Student: Our nanobody covers a surface of strands, loops and helices on a CYTH domain-containing protein from the Microgenomates group.

The target is: MDEVEIRGKVGRKEFNKLQEFFSKKTLFVDEYERLTIDISPGFDPKTRNWDQINKKDDNNQIDLRIKKSGKNEKISVKLGYYASKSRQEFEIELKEGELIDSLRLFEALGFKTGMIYFWKSSLYKYNDFEIKINEYPSGYRDWEIESQNPEYDPDELATELNLHPFTEEEFREYIDWKNNNLHEIYSIDKVKELLKNYV

The starting nanobody is: QVQLVESGGGLVQAGGSLRLSCAASGFTSSLRLTYWYRQAPGKEREWVAAINSNGDFIEYADSVKGRFTISRDNAKNTVYLQMNSLKPEDTAVYYCYVFTFGSYWGQGTQVTVSA

Folding the sequences together gives this model.
């Protein structure tokens, strides 16, 4: 799926203003919690970082995630260079009990390391933009604006809303910061513990 | 089983102080964002304060900033709300809410501030 997407951080005050603005414009689409198990290759638990995210033009990159939102659980794979405009994508919906079995299968194939993410998203649609406002258990918040329609430029909307998109360097720094401060190191045992208490 | 138990509510005169506690048990994640919310009769529930598990992220609603202090004691798995300079408009049921892997609410504790 081809899309133009930009991202940035936002404080509580701006977060509340954005939620109020989009809710009043009757643009609210959904609110969901997302648990993501990212077992993409190249994760180093000592640095809490992926070596492949730092390699330019590597078309052999694998983005392998298992995602859970409520009862909806799926495997999501993207193949190709991380910064490519478009990557080949595959998704498989999982049935009850298959999430842990999928992790065991991937570990047998060598996908043994990674991280666990959790956040709450509020999803809004405004013209042909999709806007996500994400809140993490650490208290930090970020936003995403994207569009598949070239007549709708996410940077113009960000300017209108007085939002400050990350530069590429700022985004990499933010990812490194999140990995060291917000996300948990993956293990099957940790996933099992979290799922016992997840509603 | 995750449980949240609020305590410390009561009746107090305007200008007084109360300390609320939210005791948590059954959580498996170290990453938790704890909120205090309140709901006055006939009004919508409103956010009051938030603190994360490290204590390095703290936020307050404008209406309580400078008067309320949120804090935590990780050894007791308890988050506190110190409420000073209380006003009649602070009268409400105060709820503990924890955002982690899942969302959890306590049962609430009544705070009543008399003129």
């Amino acid at each position: 799926m081809d899309e133009v997407e930009i991202r940035g951080k936002v404080g509580r005050k701006e977060f509340n203003k954005l939620q109020e603005f989009f809710s009043k414009k009757t643009l609210f689409v959904d609110e969901y919690e997302r648990l993501t198990i990212d077992i993409s290759p190249g994760f180093d638990p000592k640095t809490r970082n992926w070596d492949q995210i730092n390699k330019k033009d590597d078309n052999n990159q694998i983005d392998l995630r298992i995602k859970k939102s409520g009862k909806n659980e799926k495997i999501s794979v993207k193949l190709g260079y991380y910064a490519s405009k478009s990557r080949q994508e595959f998704e498989i919906e999982l049935k009850e009990g298959e999430l842990i079995d999928s992790l065991r299968l991937f570990e047998a194939l060598g996908f043994k390391t990674g991280m666990i993410y959790f956040w709450k998203s509020s999803l809004y649609k405004y013209n042909d933009f999709e806007i996500k406002i994400n809140e993490y258990p650490s208290g930090y918040r970020d936003w995403e604006i994207e569009s598949q329609n070239p007549e709708y430029d996410p940077d113009e909307l960000a300017t209108e809303l007085n939002l400050h998109p990350f530069t590429e360097e700022e985004f990499r720094e933010y990812i490194d910061w999140k990995n060291n401060n917000l996300h948990e190191i993956y293990s099957i045992d940790k996933v099992k513990e979290l799922l016992k208490n997840y509603v | 089983q995750v449980q949240l138990v609020e305590s410390g509510g009561g009746l107090v005169q305007a200008g007084g102080s109360l300390r609320l506690s939210c005791a948590a048990s059954g959580f498996t994640s170290s990453l938790r964002l704890t909120y205090w919310y309140r709901q006055a009769p006939g009004k919508e529930r409103e956010w009051v304060a938030a603190i994360n598990s490290n204590g390095d992220f703290i936020e307050y609603a404008d209406s309580v900033k400078g008067r309320f202090t949120i804090s935590r004691d990780n050894a007791k798995n308890t988050v506190y709300l110190q409420m000073n300079s209380l006003k009649p408009e602070d009268t409400a049921v105060y709820y503990c809410y924890v955002f982690t892997f899942g969302s959890y609410w306590g049962q609430g504790t009544q705070v009543t501030v008399s003129a």

Tutor: All structures and binding outcomes here are computed, not measured. Numbering runs sequentially along each chain, without an antibody scheme, and each variant comes from the best design so far, the parent.

Student: Does N52M in CDR2 sacrifice binding strength?

Tutor: Yes, predicted strength falls sharply. Asparagine hydrogen-bonds to the backbone of target S138. Methionine's side chain cannot replace that bond, perhaps explaining why no reliable pose emerges.

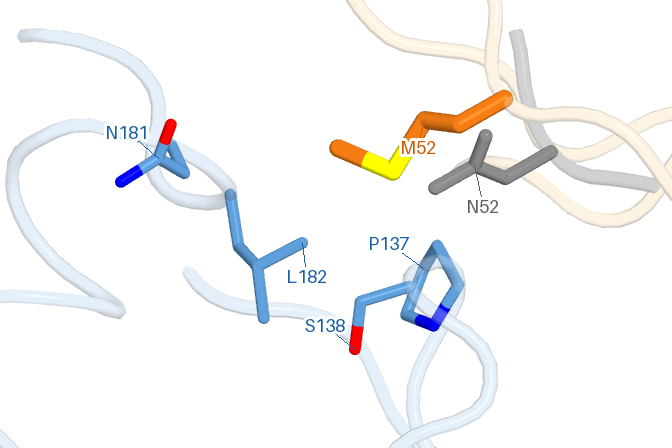
N52M, with the old side chain gray, the new one orange, and target P137, S138, N181 and L182 blue. Dashes in these pictures mark polar contacts in a single prediction; the text follows the consensus of the predictions, so the two can differ.

Student: Is F99V in CDR3 a weaker or stronger partner?

Tutor: Much weaker, the prediction suggests. The ring lies against target F118, W119, K120, E135, Y136 and P137. Valine is probably too small to span them, and the placement becomes uncertain.

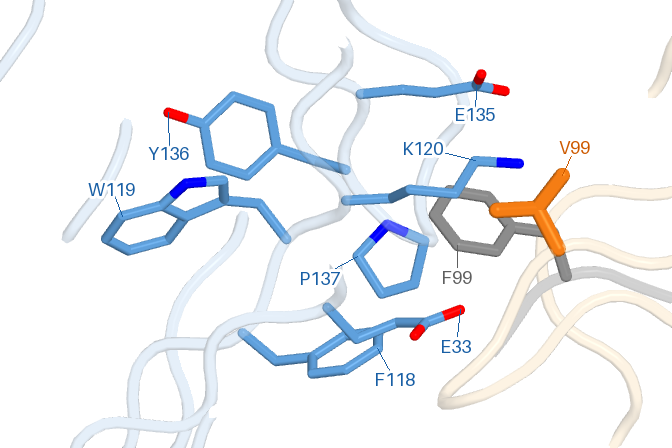
F99V beside target F118, K120, E135 and P137.

Student: What is expected of S29G in CDR1?

Tutor: Binding is likely much impaired, with no dependable pose. Glycine lacks the hydroxyl available for serine's hydrogen bond to target E184, and may also loosen the loop.

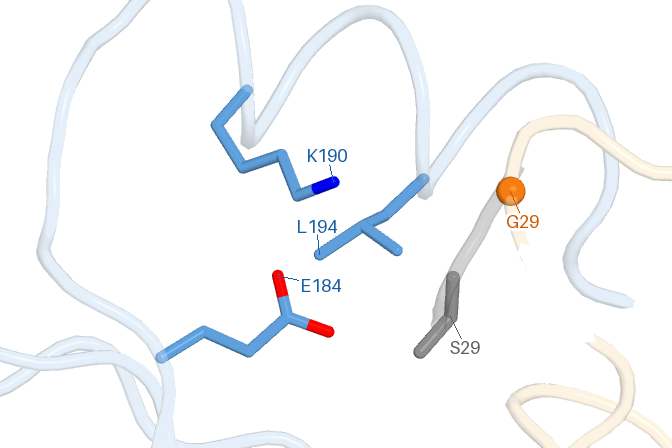
S29G laid onto the parent's pose, near target E184, K190 and L194.

Student: Is F99E an improvement or a regression?

Tutor: A large predicted regression, leaving the binding mode unresolved. Broad aromatic packing gives way to a charge that is costly to bury and may repel target E135.

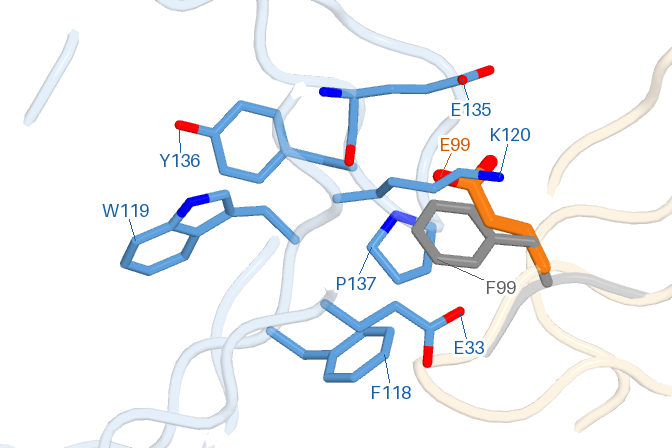
F99E on the parent's pose, with target F118, K120 and E135.

Student: Does T100S/F101I in CDR3 cost binding strength?

Tutor: No, predicted strength improves, making this the parent. Either residue at 100 only grazes target F118 and P137. Isoleucine at 101 keeps target F118 and L194 while trading L35 for Y198. A smaller hydrophobe may fit better, but neither edit is tested alone.

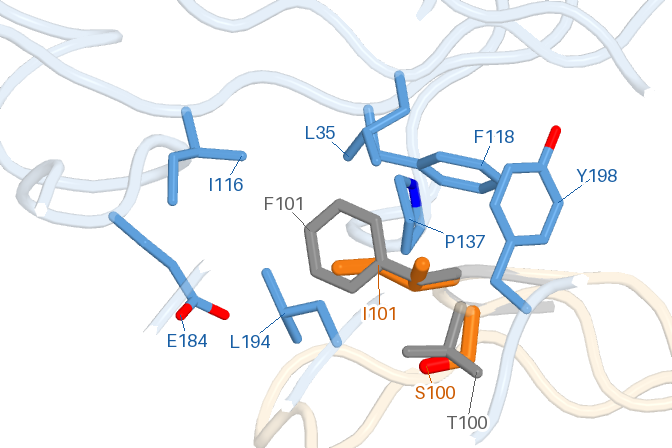
T100S/F101I among target L35, F118, P137, L194 and Y198.

Student: Does F57Y in CDR2 make a weaker or stronger partner?

Tutor: Weaker, as modeled. Tyrosine keeps the contact with target G139 and adds a hydrogen bond to R141, so the contacts do not explain the decline.

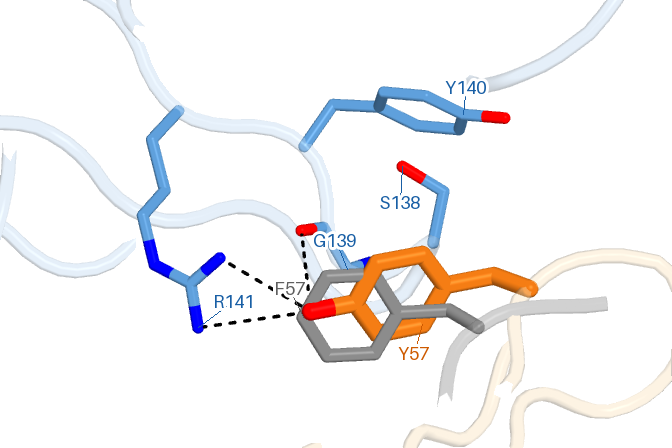
F57Y beside target G139, Y140 and R141.

Student: How should G102F in CDR3 compare with the parent?

Tutor: Expect far poorer binding. Glycine just brushes target E33, F118 and Y198. Phenylalanine yields no convincing pose, possibly because it crowds the site or strains the loop.

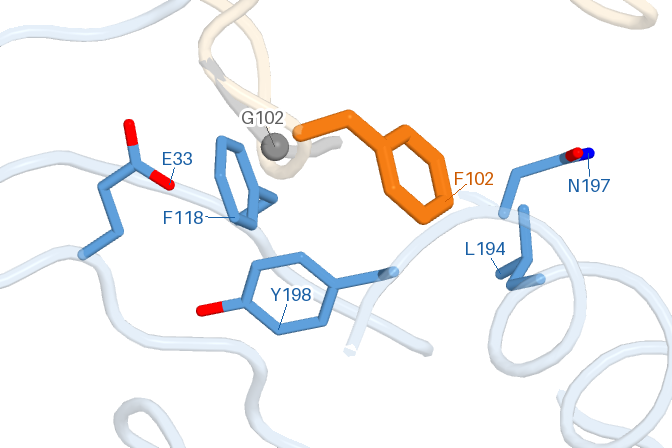
G102F on the parent's pose, near target E33, F118 and Y198.

Student: Is L31V/Y35M in CDR1 a step forward or back?

Tutor: Neither; it is predicted to perform on par, so the parent stays. Valine retains target L182 and adds P137, while methionine gives up tyrosine's marginal contact with target E135. Binder D56 also gains a backbone hydrogen bond to target Y140.

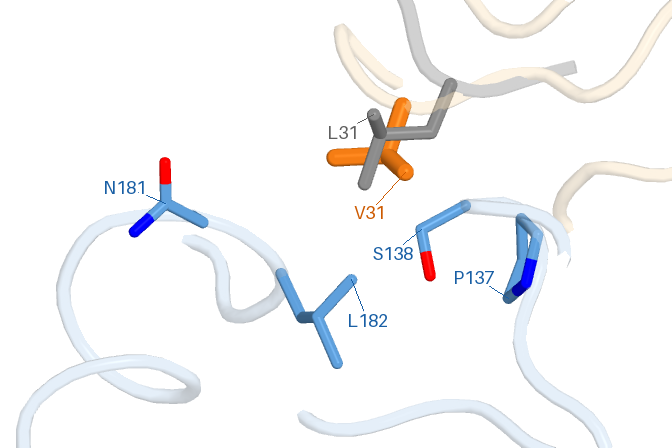
L31V beside target P137, N181 and L182.

Student: Does F99G sacrifice strength?

Tutor: Yes, heavily in the prediction, which settles on no clear pose. Glycine leaves no side chain to cover the target strands around F118 and Y136, again suggesting that the ring matters.

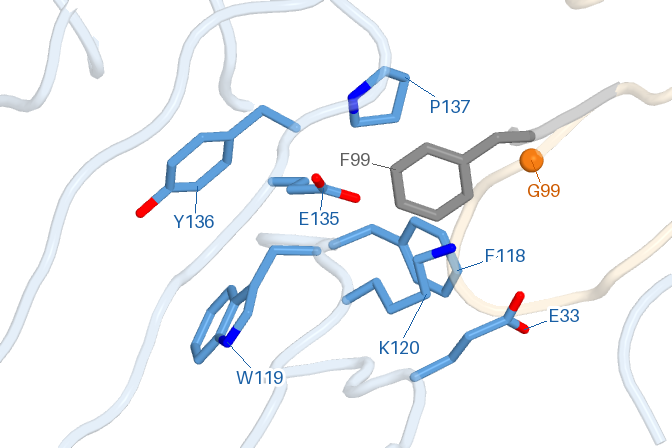
F99G on the parent's pose, with target F118, K120 and Y136.

Student: Is I101V a weaker or stronger partner?

Tutor: Stronger, by prediction, and it becomes the parent. Valine still meets target F118, L194 and Y198, and binder V2 now rests against target N197. The shorter side chain may let the nanobody seat more comfortably.

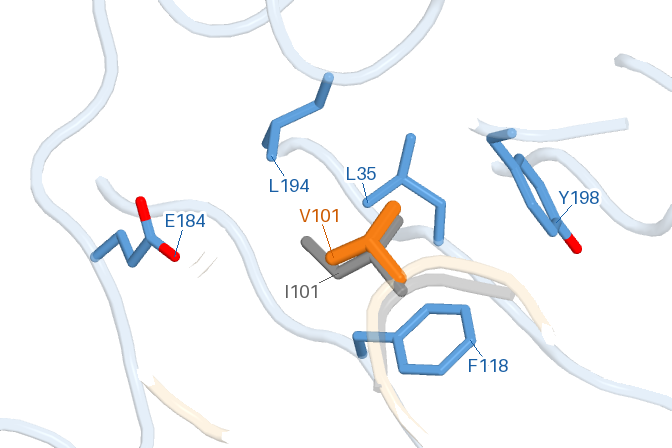
I101V among target F118, L194 and Y198.

Student: What is the expected outcome of G102D/S103N?

Tutor: Likely much impaired, with no trustworthy placement. Binder G102 sits near target E33, to which binder S103 hydrogen-bonds. Aspartate could repel that glutamate and asparagine could disturb the bond, but their effects cannot be separated.

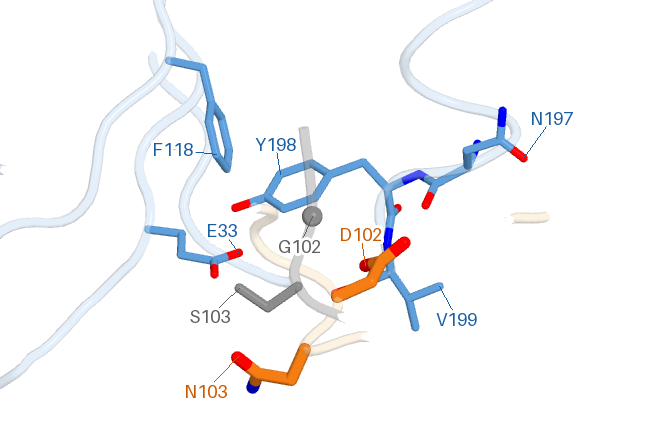
G102D/S103N on the parent's pose, near target E33, F118 and Y198.

Student: Is F57R/E59W in CDR2 an improvement or a regression?

Tutor: A severe predicted regression. In the parent, F57 touches target G139, and E59 forms salt bridges with target R12 and R141. Removing the acid while adding a positive charge near those arginines may explain why the pose becomes uncertain.

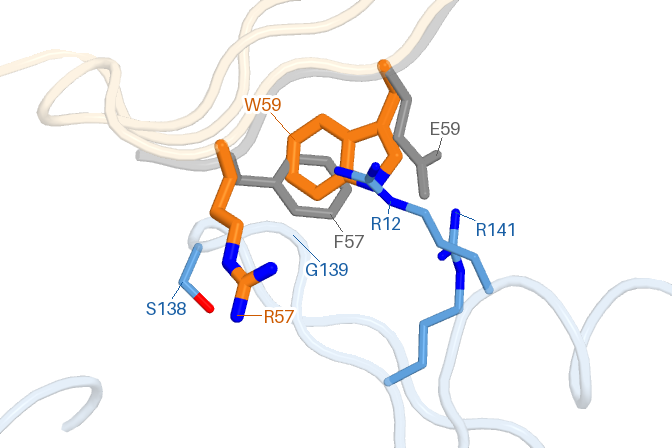
F57R/E59W on the parent's pose, with target R12, G139 and R141.

Student: Does L33I/S100W give up binding strength?

Tutor: Yes, the computed loss is large, and no firm pose remains. Binder L33 in CDR1 shares a backbone hydrogen bond with target P137 and nestles against P137 and G139, while binder S100 skims target F118 and P137. Branching near the backbone, tryptophan's bulk, or both could upset this fit.

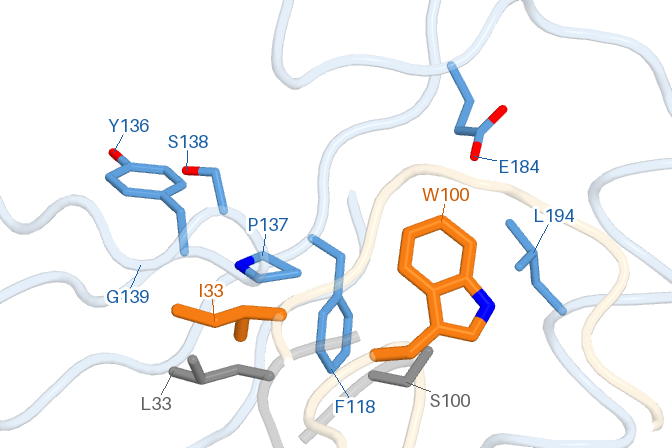
L33I/S100W beside target F118, P137 and G139.

Student: On the present parent, is N52M weaker or stronger?

Tutor: Again predicted to be far weaker, without a credible pose. The parent's asparagine still bonds to the backbone of target S138, which apparently continues to matter despite the CDR3 edits.

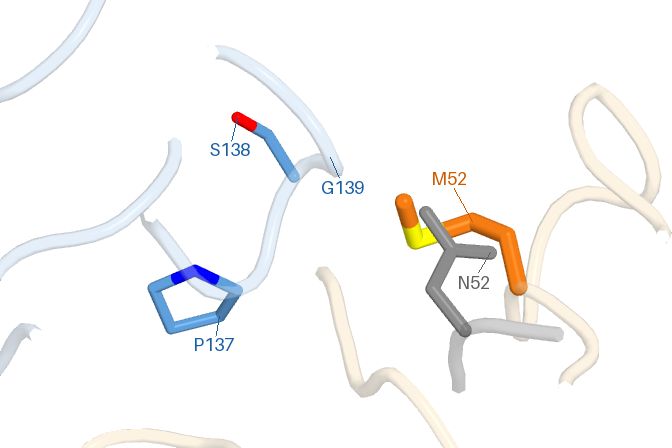
N52M beside target P137, S138 and G139.

Student: What is expected of F99W?

Tutor: Likely improved binding, so it is carried forward. Tryptophan keeps target F118, K120, E135, Y136 and P137, and adds packing and a hydrogen bond with E33. Its larger ring and NH donor seem to suit this partly polar patch.

The pose also shifts. Binder T28 now touches and hydrogen-bonds to target E184, and binder S30 meets target L182. Binder V2 and G26 lose their contacts with target N197, and T28 loses its backbone bond to target K190. The gain may therefore not be purely local.

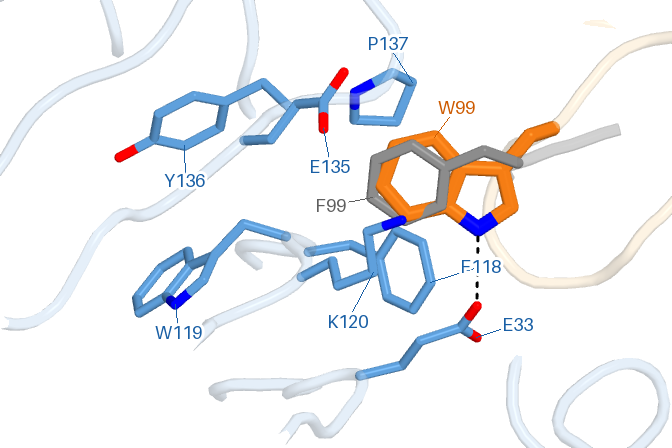
F99W among target E33, F118, K120, E135 and P137.

Student: On this parent, is F57Y an improvement or a regression?

Tutor: A predicted regression again. Phenylalanine now leans on target R12, whereas tyrosine hydrogen-bonds to it and touches G139. Binder S30 and L33 lose their packing against target L182 and G139, respectively, which may outweigh the new bond.

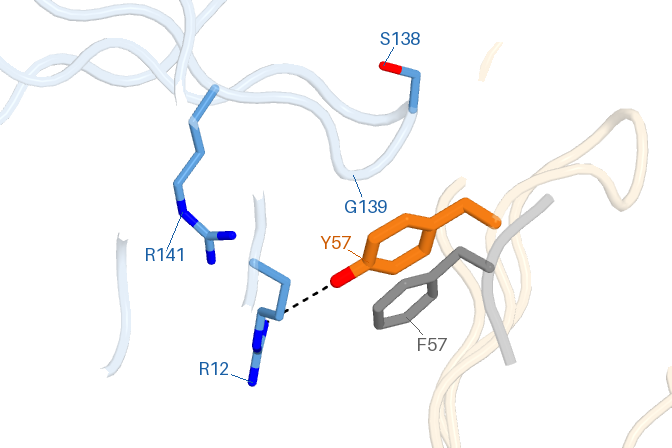
F57Y beside target R12, G139 and R141.

Student: Which design comes out best overall?

Tutor: The one carrying F99W/T100S/F101V. It is predicted to bind far better than the start, with moderate confidence in its interface.

Its sequence is: QVQLVESGGGLVQAGGSLRLSCAASGFTSSLRLTYWYRQAPGKEREWVAAINSNGDFIEYADSVKGRFTISRDNAKNTVYLQMNSLKPEDTAVYYCYVWSVGSYWGQGTQVTVSA

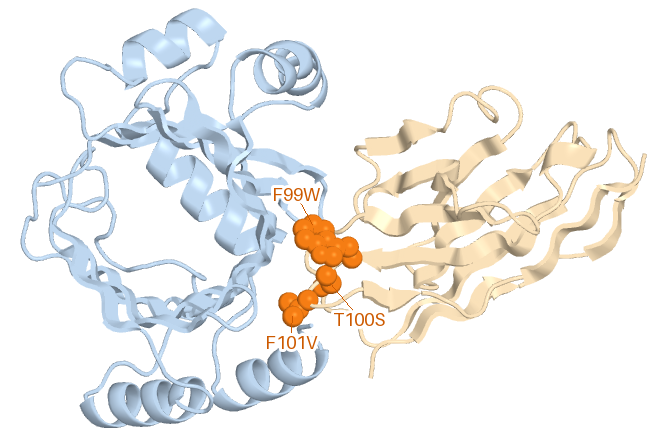
The final complex, with the target pale blue, the binder pale orange, and side chains that differ from the start as orange spheres.

Student: What does this target want from a binder?

Tutor: The predictions favor a large aromatic at binder position 99, best of those tried being tryptophan, which covers the target strands and reaches E33. At 101 they favor a compact hydrophobe, valine, against target F118, L194 and Y198. They also favor keeping binder N52 for the backbone of target S138, along with S29 and G102 in the binder's loops. Binder L33 against target P137 and an acidic binder E59 look worth retaining, though that evidence comes from paired edits, and E59's salt bridges are not among the final contacts.

They disfavor small or acidic residues at 99, methionine at 52, glycine at 29 and bulk at 102. At 57 they prefer phenylalanine to tyrosine, a reminder that an extra hydrogen bond need not improve predicted binding.